# Substitutions in a nanobody against a LuxR-type helix-turn-helix protein

The starting design is a 116-residue nanobody that rests its three CDRs and part of its framework against an HTH luxR-type domain-containing protein from Anaerolineae. Every structure and effect on binding described here comes from computation, not measurement.

Target sequence: MSNSKTDTKIQMKLHLTPRQRQCLHLTARGLTAKATALHLGISERMVRMHLEGARLRLTAGSTAQAIYLATKMGII

Starting design: EVQLQASGGGLVQAGGSLRLSCAASRSISDFIVMGWYRQAPGKQRELVASIISGGITNYPDSVKGRFAISRDNAENTVYLQMNSLKPEDTAVYYCNTLDSSLNKFWGQGTQVTVSS

Folding the sequences together gives this model.
Amino acid sequence: MSNSKTDTKIQMKLHLTPRQRQCLHLTARGLTAKATALHLGISERMVRMHLEGARLRLTAGSTAQAIYLATKMGII
Amino acid sequence: EVQLQASGGGLVQAGGSLRLSCAASRSISDFIVMGWYRQAPGKQRELVASIISGGITNYPDSVKGRFAISRDNAENTVYLQMNSLKPEDTAVYYCNTLDSSLNKFWGQGTQVTVSS
């Protein structure tokens, strides 16, 4: 067996941080930044920062594109 | 116009359990986020449990595996089961909700005191 399991986890770490993944996942489920912030116990500003970070890591021009790419990659 | 009544607090020995209840004055199926926060003297209020309408839960590391949030739509009540309680869990616990119109509501606090 190759190290594909380890490579997959490393690849996910390189693409999104845990907080970026959480924020993007909840946004993909239809939560607003306000609802996401309340659910995660952080500020709306922090949610928007994590979504911006996710867009940058995925080289996405929008949150919708970031959700699409992350879903296709299986990381959310 | 939404009233949240939190109850179930009290004094418990370390290692013990408590279940908090948050009864809502209307159907909880309208709430998109329901949660519990706590505030100890001299500290900031912090999230201890949250559940969204799709059933996804969230807990900080300090309580993960010990606390469990659940809801009962028929009773319009959200619960927090607190197990393996520690003195640092001593705080006033508040429930809150966010409805589909993005209105946020807070319940009255219920005191939890964990003695060593």

Numbering runs sequentially along each chain, without an antibody scheme.

The binder gathers around two helical target residues, Leu38 and His39. From CDR2, Ser50 hydrogen-bonds to His39, Asn58 bonds to its backbone, Ile52 lies against it and target Leu31, and Ile56 meets target Arg29. Val33 of CDR1 covers target Ala35, Leu38 and His39. Framework Tyr37 bonds to the Leu38 backbone, while framework Leu47 rests on target Leu40 and Gly41. From CDR3, Leu98 contacts target Lys34, Ala35 and Leu38, and the Leu102 backbone bonds to Lys34.

Each trial modifies the template, the best design so far.

## Trial 1: I32V+G54S+L102M

These substitutions are predicted to make the binder less potent than the template. Binder Ile32 and Gly54 only graze the target, and methionine could in principle keep the backbone bond of Leu102. The variant has no reliable pose, so contacts leave the loss unexplained.

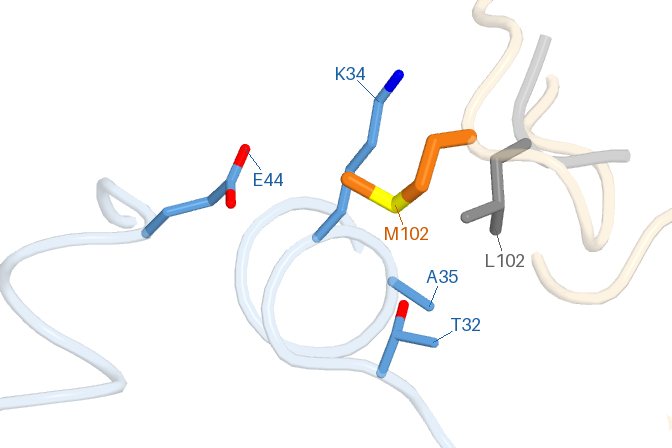
L102M is overlaid on the template pose near target Thr32, Lys34 and Ala35, with the old side chain gray, the new one orange and target residues blue. Throughout, dashed lines are the polar contacts of just the one model drawn; the text follows the consensus of the predictions, so the two can differ.

## Trial 2: I32H+L98F

In silico, this pair should lower affinity sharply. Binder Leu98 fits against target Lys34, Ala35 and Leu38, where a rigid ring may be too bulky. No dependable pose emerges, however, and the histidine may share the blame.

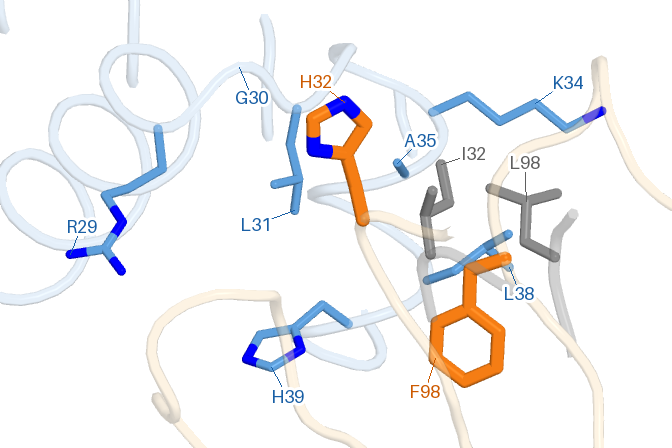
I32H+L98F is shown with target Leu31, Lys34, Ala35 and Leu38.

## Trial 3: L102Y

The L102Y variant is predicted to perform far worse than the template. Although binder Leu102 bonds to target Lys34 through its backbone, the side chain evidently matters, since the variant cannot be placed with confidence. A large aromatic may fit poorly here.

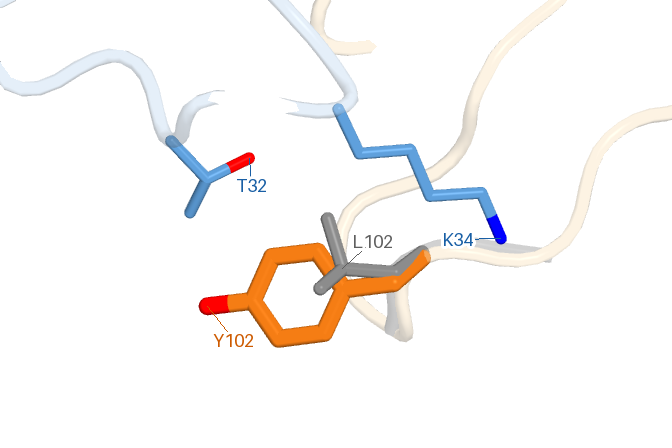
L102Y is overlaid on the template pose beside target Thr32 and Lys34.

## Trial 4: V33F+L98Q

This pair is expected to leave the binder much less potent. Both original side chains cover target Ala35 and Leu38. Enlarging one and making the other polar plausibly spoils that nonpolar fit, though there is no trustworthy pose to inspect.

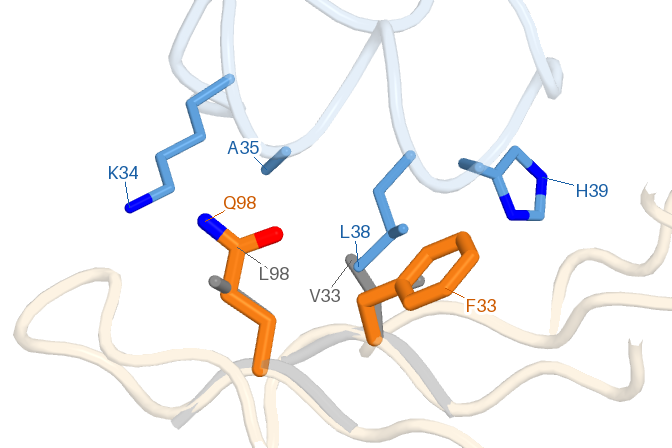
V33F+L98Q is overlaid on the template pose near target Ala35, Leu38 and His39.

## Trial 5: G54Y+K104Q

By computation, G54Y+K104Q should raise affinity. Where glycine only brushes target Arg29, binder Tyr54 bonds to its backbone and lies against both Arg29 and Leu31. Binder Gln104 settles onto target Leu38, which lysine hardly reaches. Either gain could be responsible, and both substitutions enter the template.

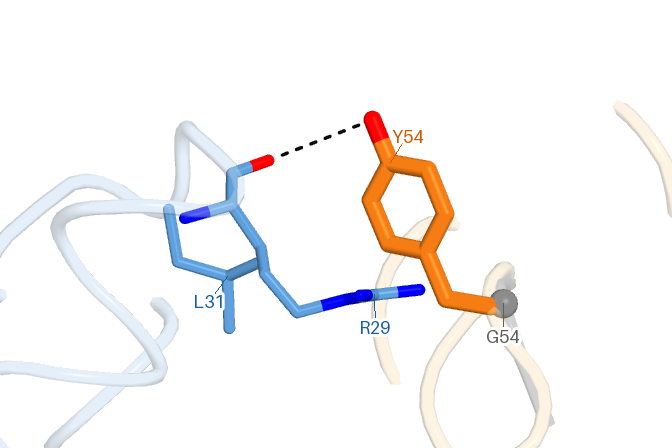
G54Y is shown with target Arg29 and Leu31.

## Trial 6: Q104R

The Q104R variant is predicted to fare worse than the new template. Arginine still contacts target Leu38, but binder Tyr37 loses both its packing and its hydrogen bond there. The longer, charged side chain seems to cost a neighbor its hold.

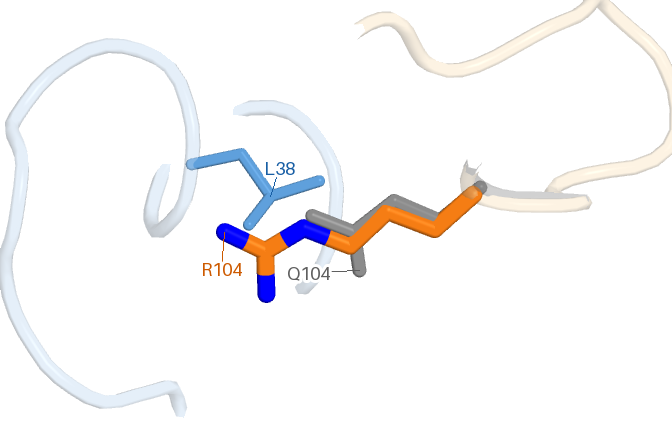
Q104R is shown beside target Leu38.

## Trial 7: S50D+I52V+Y54F

These changes are predicted to make binding much weaker. They put a charge beside target His39, shorten a side chain touching it and remove the hydroxyl of binder Tyr54. With three changes and no credible pose, the cause stays open.

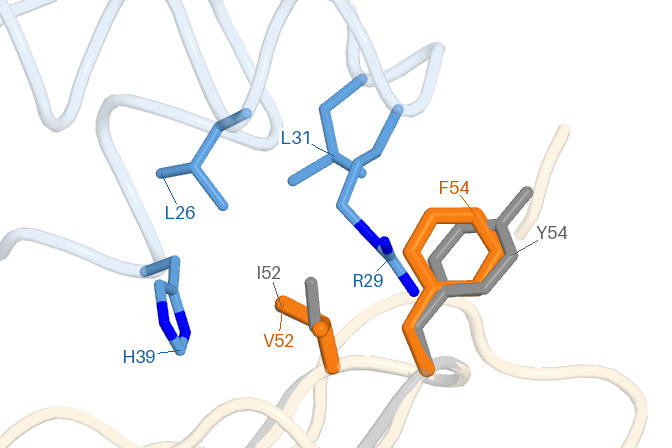
I52V and Y54F are overlaid on the template pose near target Arg29, Leu31 and His39.

## Trial 8: V33H+S50H

In silico, this pair should reduce affinity greatly. Binder Val33 and Ser50 are small residues directly against target His39. Two imidazole rings probably crowd it, though the variant's placement is uncertain.

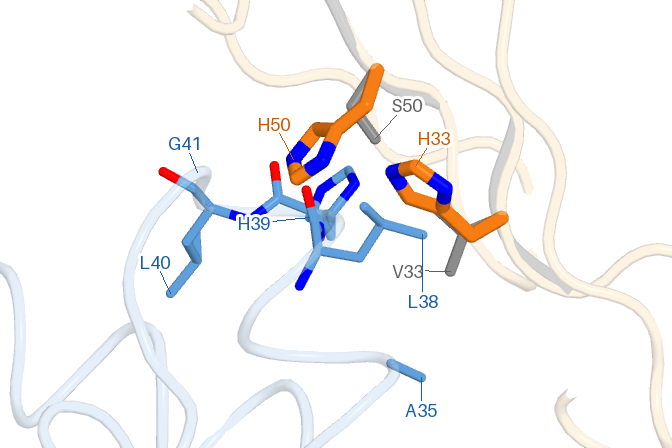
V33H+S50H is overlaid on the template pose around target Ala35, Leu38 and His39.

## Trial 9: I52L+Y54N+L102F

As modelled, this variant falls far below the template. It gives up the binder ring lying on target Arg29 and finds no convincing pose. Phenylalanine at 102 recalls the unfavorable tyrosine there, but its effect is not isolated.

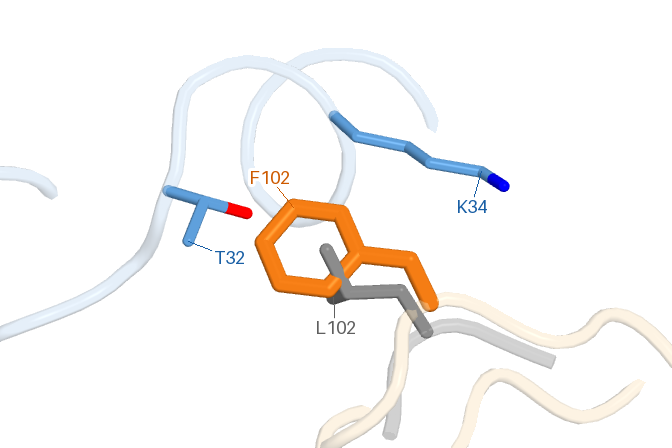
L102F is overlaid on the template pose beside target Thr32 and Lys34.

## Trial 10: S50W

S50W is expected to render the binder far less potent. The small hydroxyl bonding to target His39 gives way to the largest side chain, and no reliable pose remains. There is probably little spare room here.

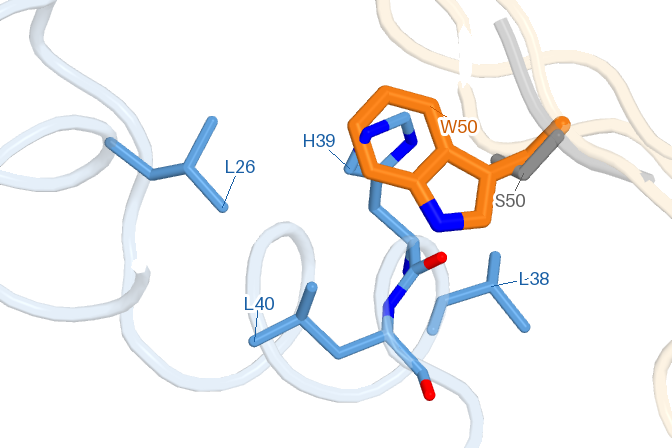
S50W is overlaid on the template pose near target Leu38, His39 and Leu40.

## Trial 11: I52L+Y54D+N58R

Computed affinity drops with these substitutions. Binder Leu52 keeps isoleucine's partners, while Asp54 trades tyrosine's contacts for a salt bridge with target Arg29. Binder Arg58 touches target His39 and Leu40 but lacks asparagine's bond to the His39 backbone, and binder Tyr37 loses its packing against Leu38. The salt bridge apparently cannot repay these losses.

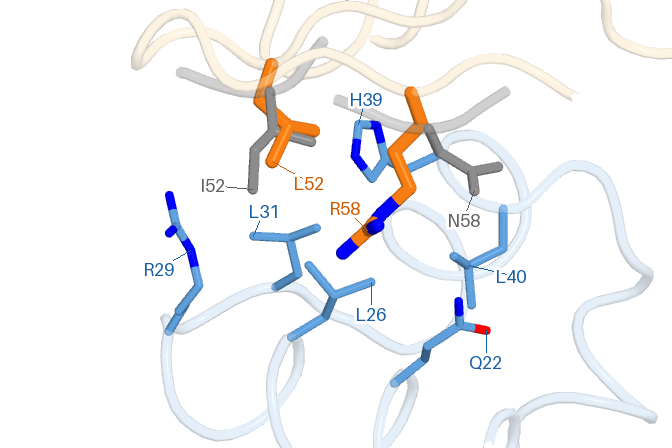
I52L and N58R are shown with target Leu31, His39 and Leu40.

## Trial 12: I52K

The I52K variant is predicted to perform far worse than the template. Binder Ile52 lies against target Leu31 and His39, where lysine's charge may be poorly solvated. No firm pose is available to check this.

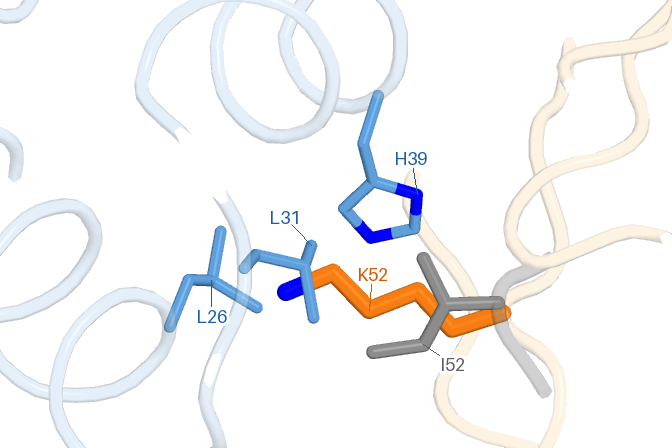
I52K is overlaid on the template pose near target Leu26, Leu31 and His39.

## Trial 13: Y54R+N58S+L98F

This combination is expected to weaken binding greatly. It puts a positive charge near target Arg29, shortens a hydrogen-bonding partner of His39 and repeats the phenylalanine at binder position 98. Any of these could contribute, and the pose is unresolved.

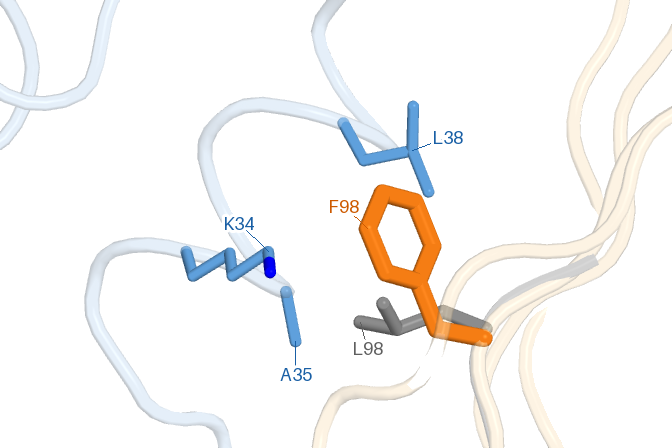
L98F is overlaid on the template pose near target Lys34, Ala35 and Leu38.

## Trial 14: I56E

In silico, I56E should increase affinity. Isoleucine's packing against target Arg29 is exchanged for a hydrogen bond to target His25. A carboxylate likely suits this polar, basic edge of the site, and Glu56 joins the template.

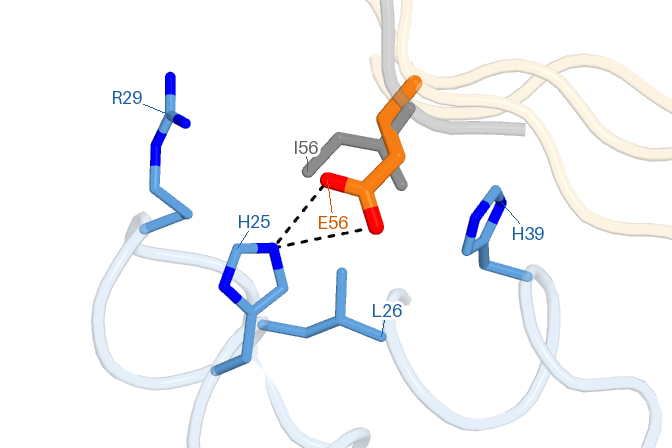
I56E is shown with target His25, Leu26 and Arg29.

## Trial 15: L102D

The L102D variant is predicted to outperform the template. Aspartate keeps leucine's contact with target Thr32 and its backbone bond to Lys34, adding a hydrogen bond to Thr32 and packing against Lys34. Binder Ile32 also gains contact with target Leu31. A short acid seems well matched to a hydroxyl and a nearby lysine, and Asp102 is carried forward.

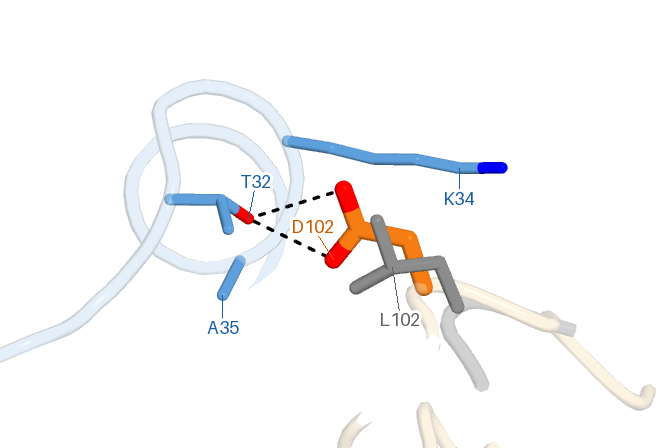
L102D is shown with target Thr32, Lys34 and Ala35.

## Trial 16: I52R+E56S

This pair is predicted to make the binder much less potent. It removes the glutamate bonding to target His25 and again places a positive charge by target Leu31. The pose is uncertain, and although the result echoes I52K, both changes may matter.

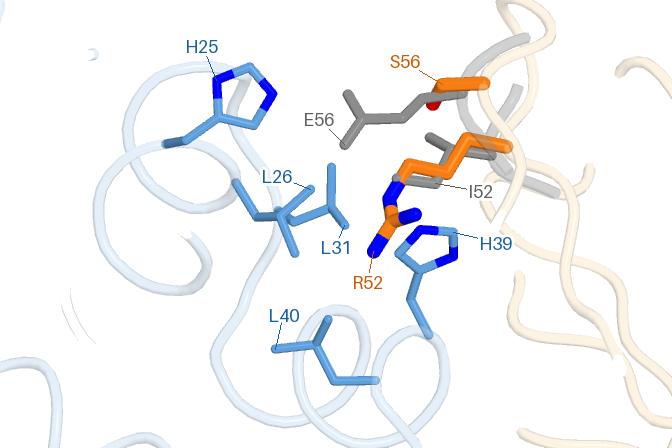
I52R+E56S is overlaid on the template pose near target His25, Leu31 and His39.

## Trial 17: E56Q+N96Y+D102W

By computation, these substitutions should cut affinity steeply. Binder Tyr96 adds a bond to the target Leu38 backbone, but Gln56 and Trp102 lose the bonds to target His25 and Thr32, and binder Ile32 slips off Leu31. Losing both acids may outweigh the gain.

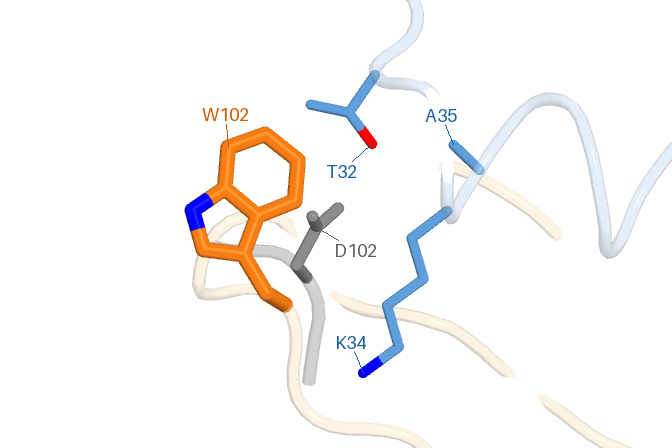
D102W is shown with target Thr32, Lys34 and Ala35.

## Trial 18: T57Q

As modelled, T57Q performs on par with the template. Either side chain only skims target His39, and binder Ile32 loses its Leu31 contact at no evident cost. The template keeps Thr57.

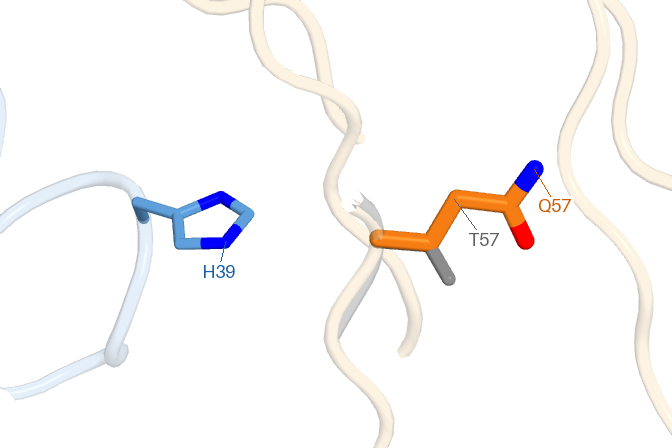
T57Q is shown beside target His39.

## Trial 19: I52L+N96V+L98H

These substitutions are predicted to make the binder more potent. Binder Leu52 retains target Leu31 and His39, and Val96 replaces asparagine against target Leu38. Binder His98 keeps target Lys34 and Ala35 but releases Leu38, while binder Gln104 gains contact with Lys34. Valine may be the better nonpolar partner for Leu38, but no change is isolated. All three are kept.

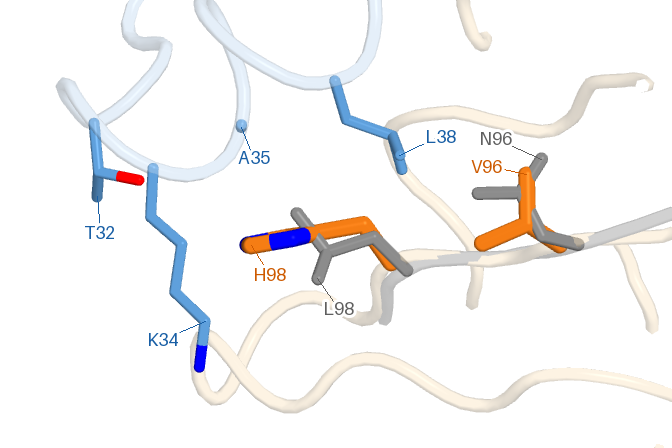
N96V and L98H are shown with target Lys34, Ala35 and Leu38.

## The resulting design

The best design is I52L+G54Y+I56E+N96V+L98H+L102D+K104Q. It is predicted to bind far better than the start, with a confidently modelled interface.

Final sequence: EVQLQASGGGLVQAGGSLRLSCAASRSISDFIVMGWYRQAPGKQRELVASILSYGETNYPDSVKGRFAISRDNAENTVYLQMNSLKPEDTAVYYCVTHDSSDNQFWGQGTQVTVSS

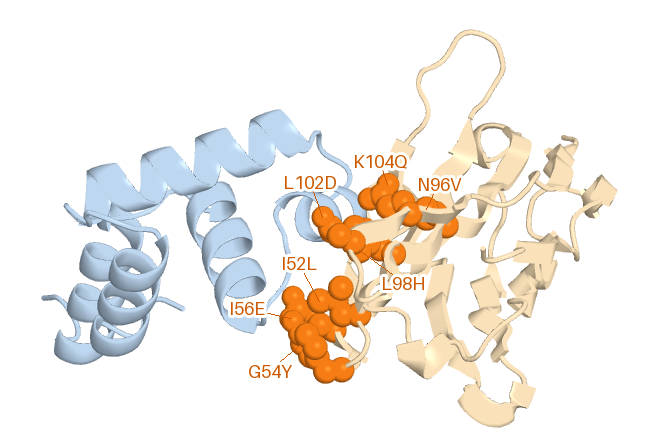
The final complex shows the target in pale blue and the binder in pale orange, with substituted side chains as orange spheres.

## What this target wants from a binder

The predictions favor a close fit around target Leu38 and His39. On the binder, that means aliphatic side chains at 33, 47 and 52, a small serine at 50, and Tyr37 and Asn58 bonding to the target backbone. Val96, His98 and Gln104 cover the target's Lys34 to Leu38 stretch, and Tyr54 lies on target Arg29, though these four are supported only in combinations.

The clearest individual gains come from acids at the edges: binder Glu56 facing target His25, and binder Asp102 facing target Thr32 and Lys34.

The predictions disfavor bulk at binder position 50, positive charge at 52, aromatics at 102 and arginine at 104. Rings at 33 and phenylalanine at 98 are also suspect, though never tested alone. A new salt bridge or hydrogen bond is no assurance of improvement when it comes at the expense of established contacts.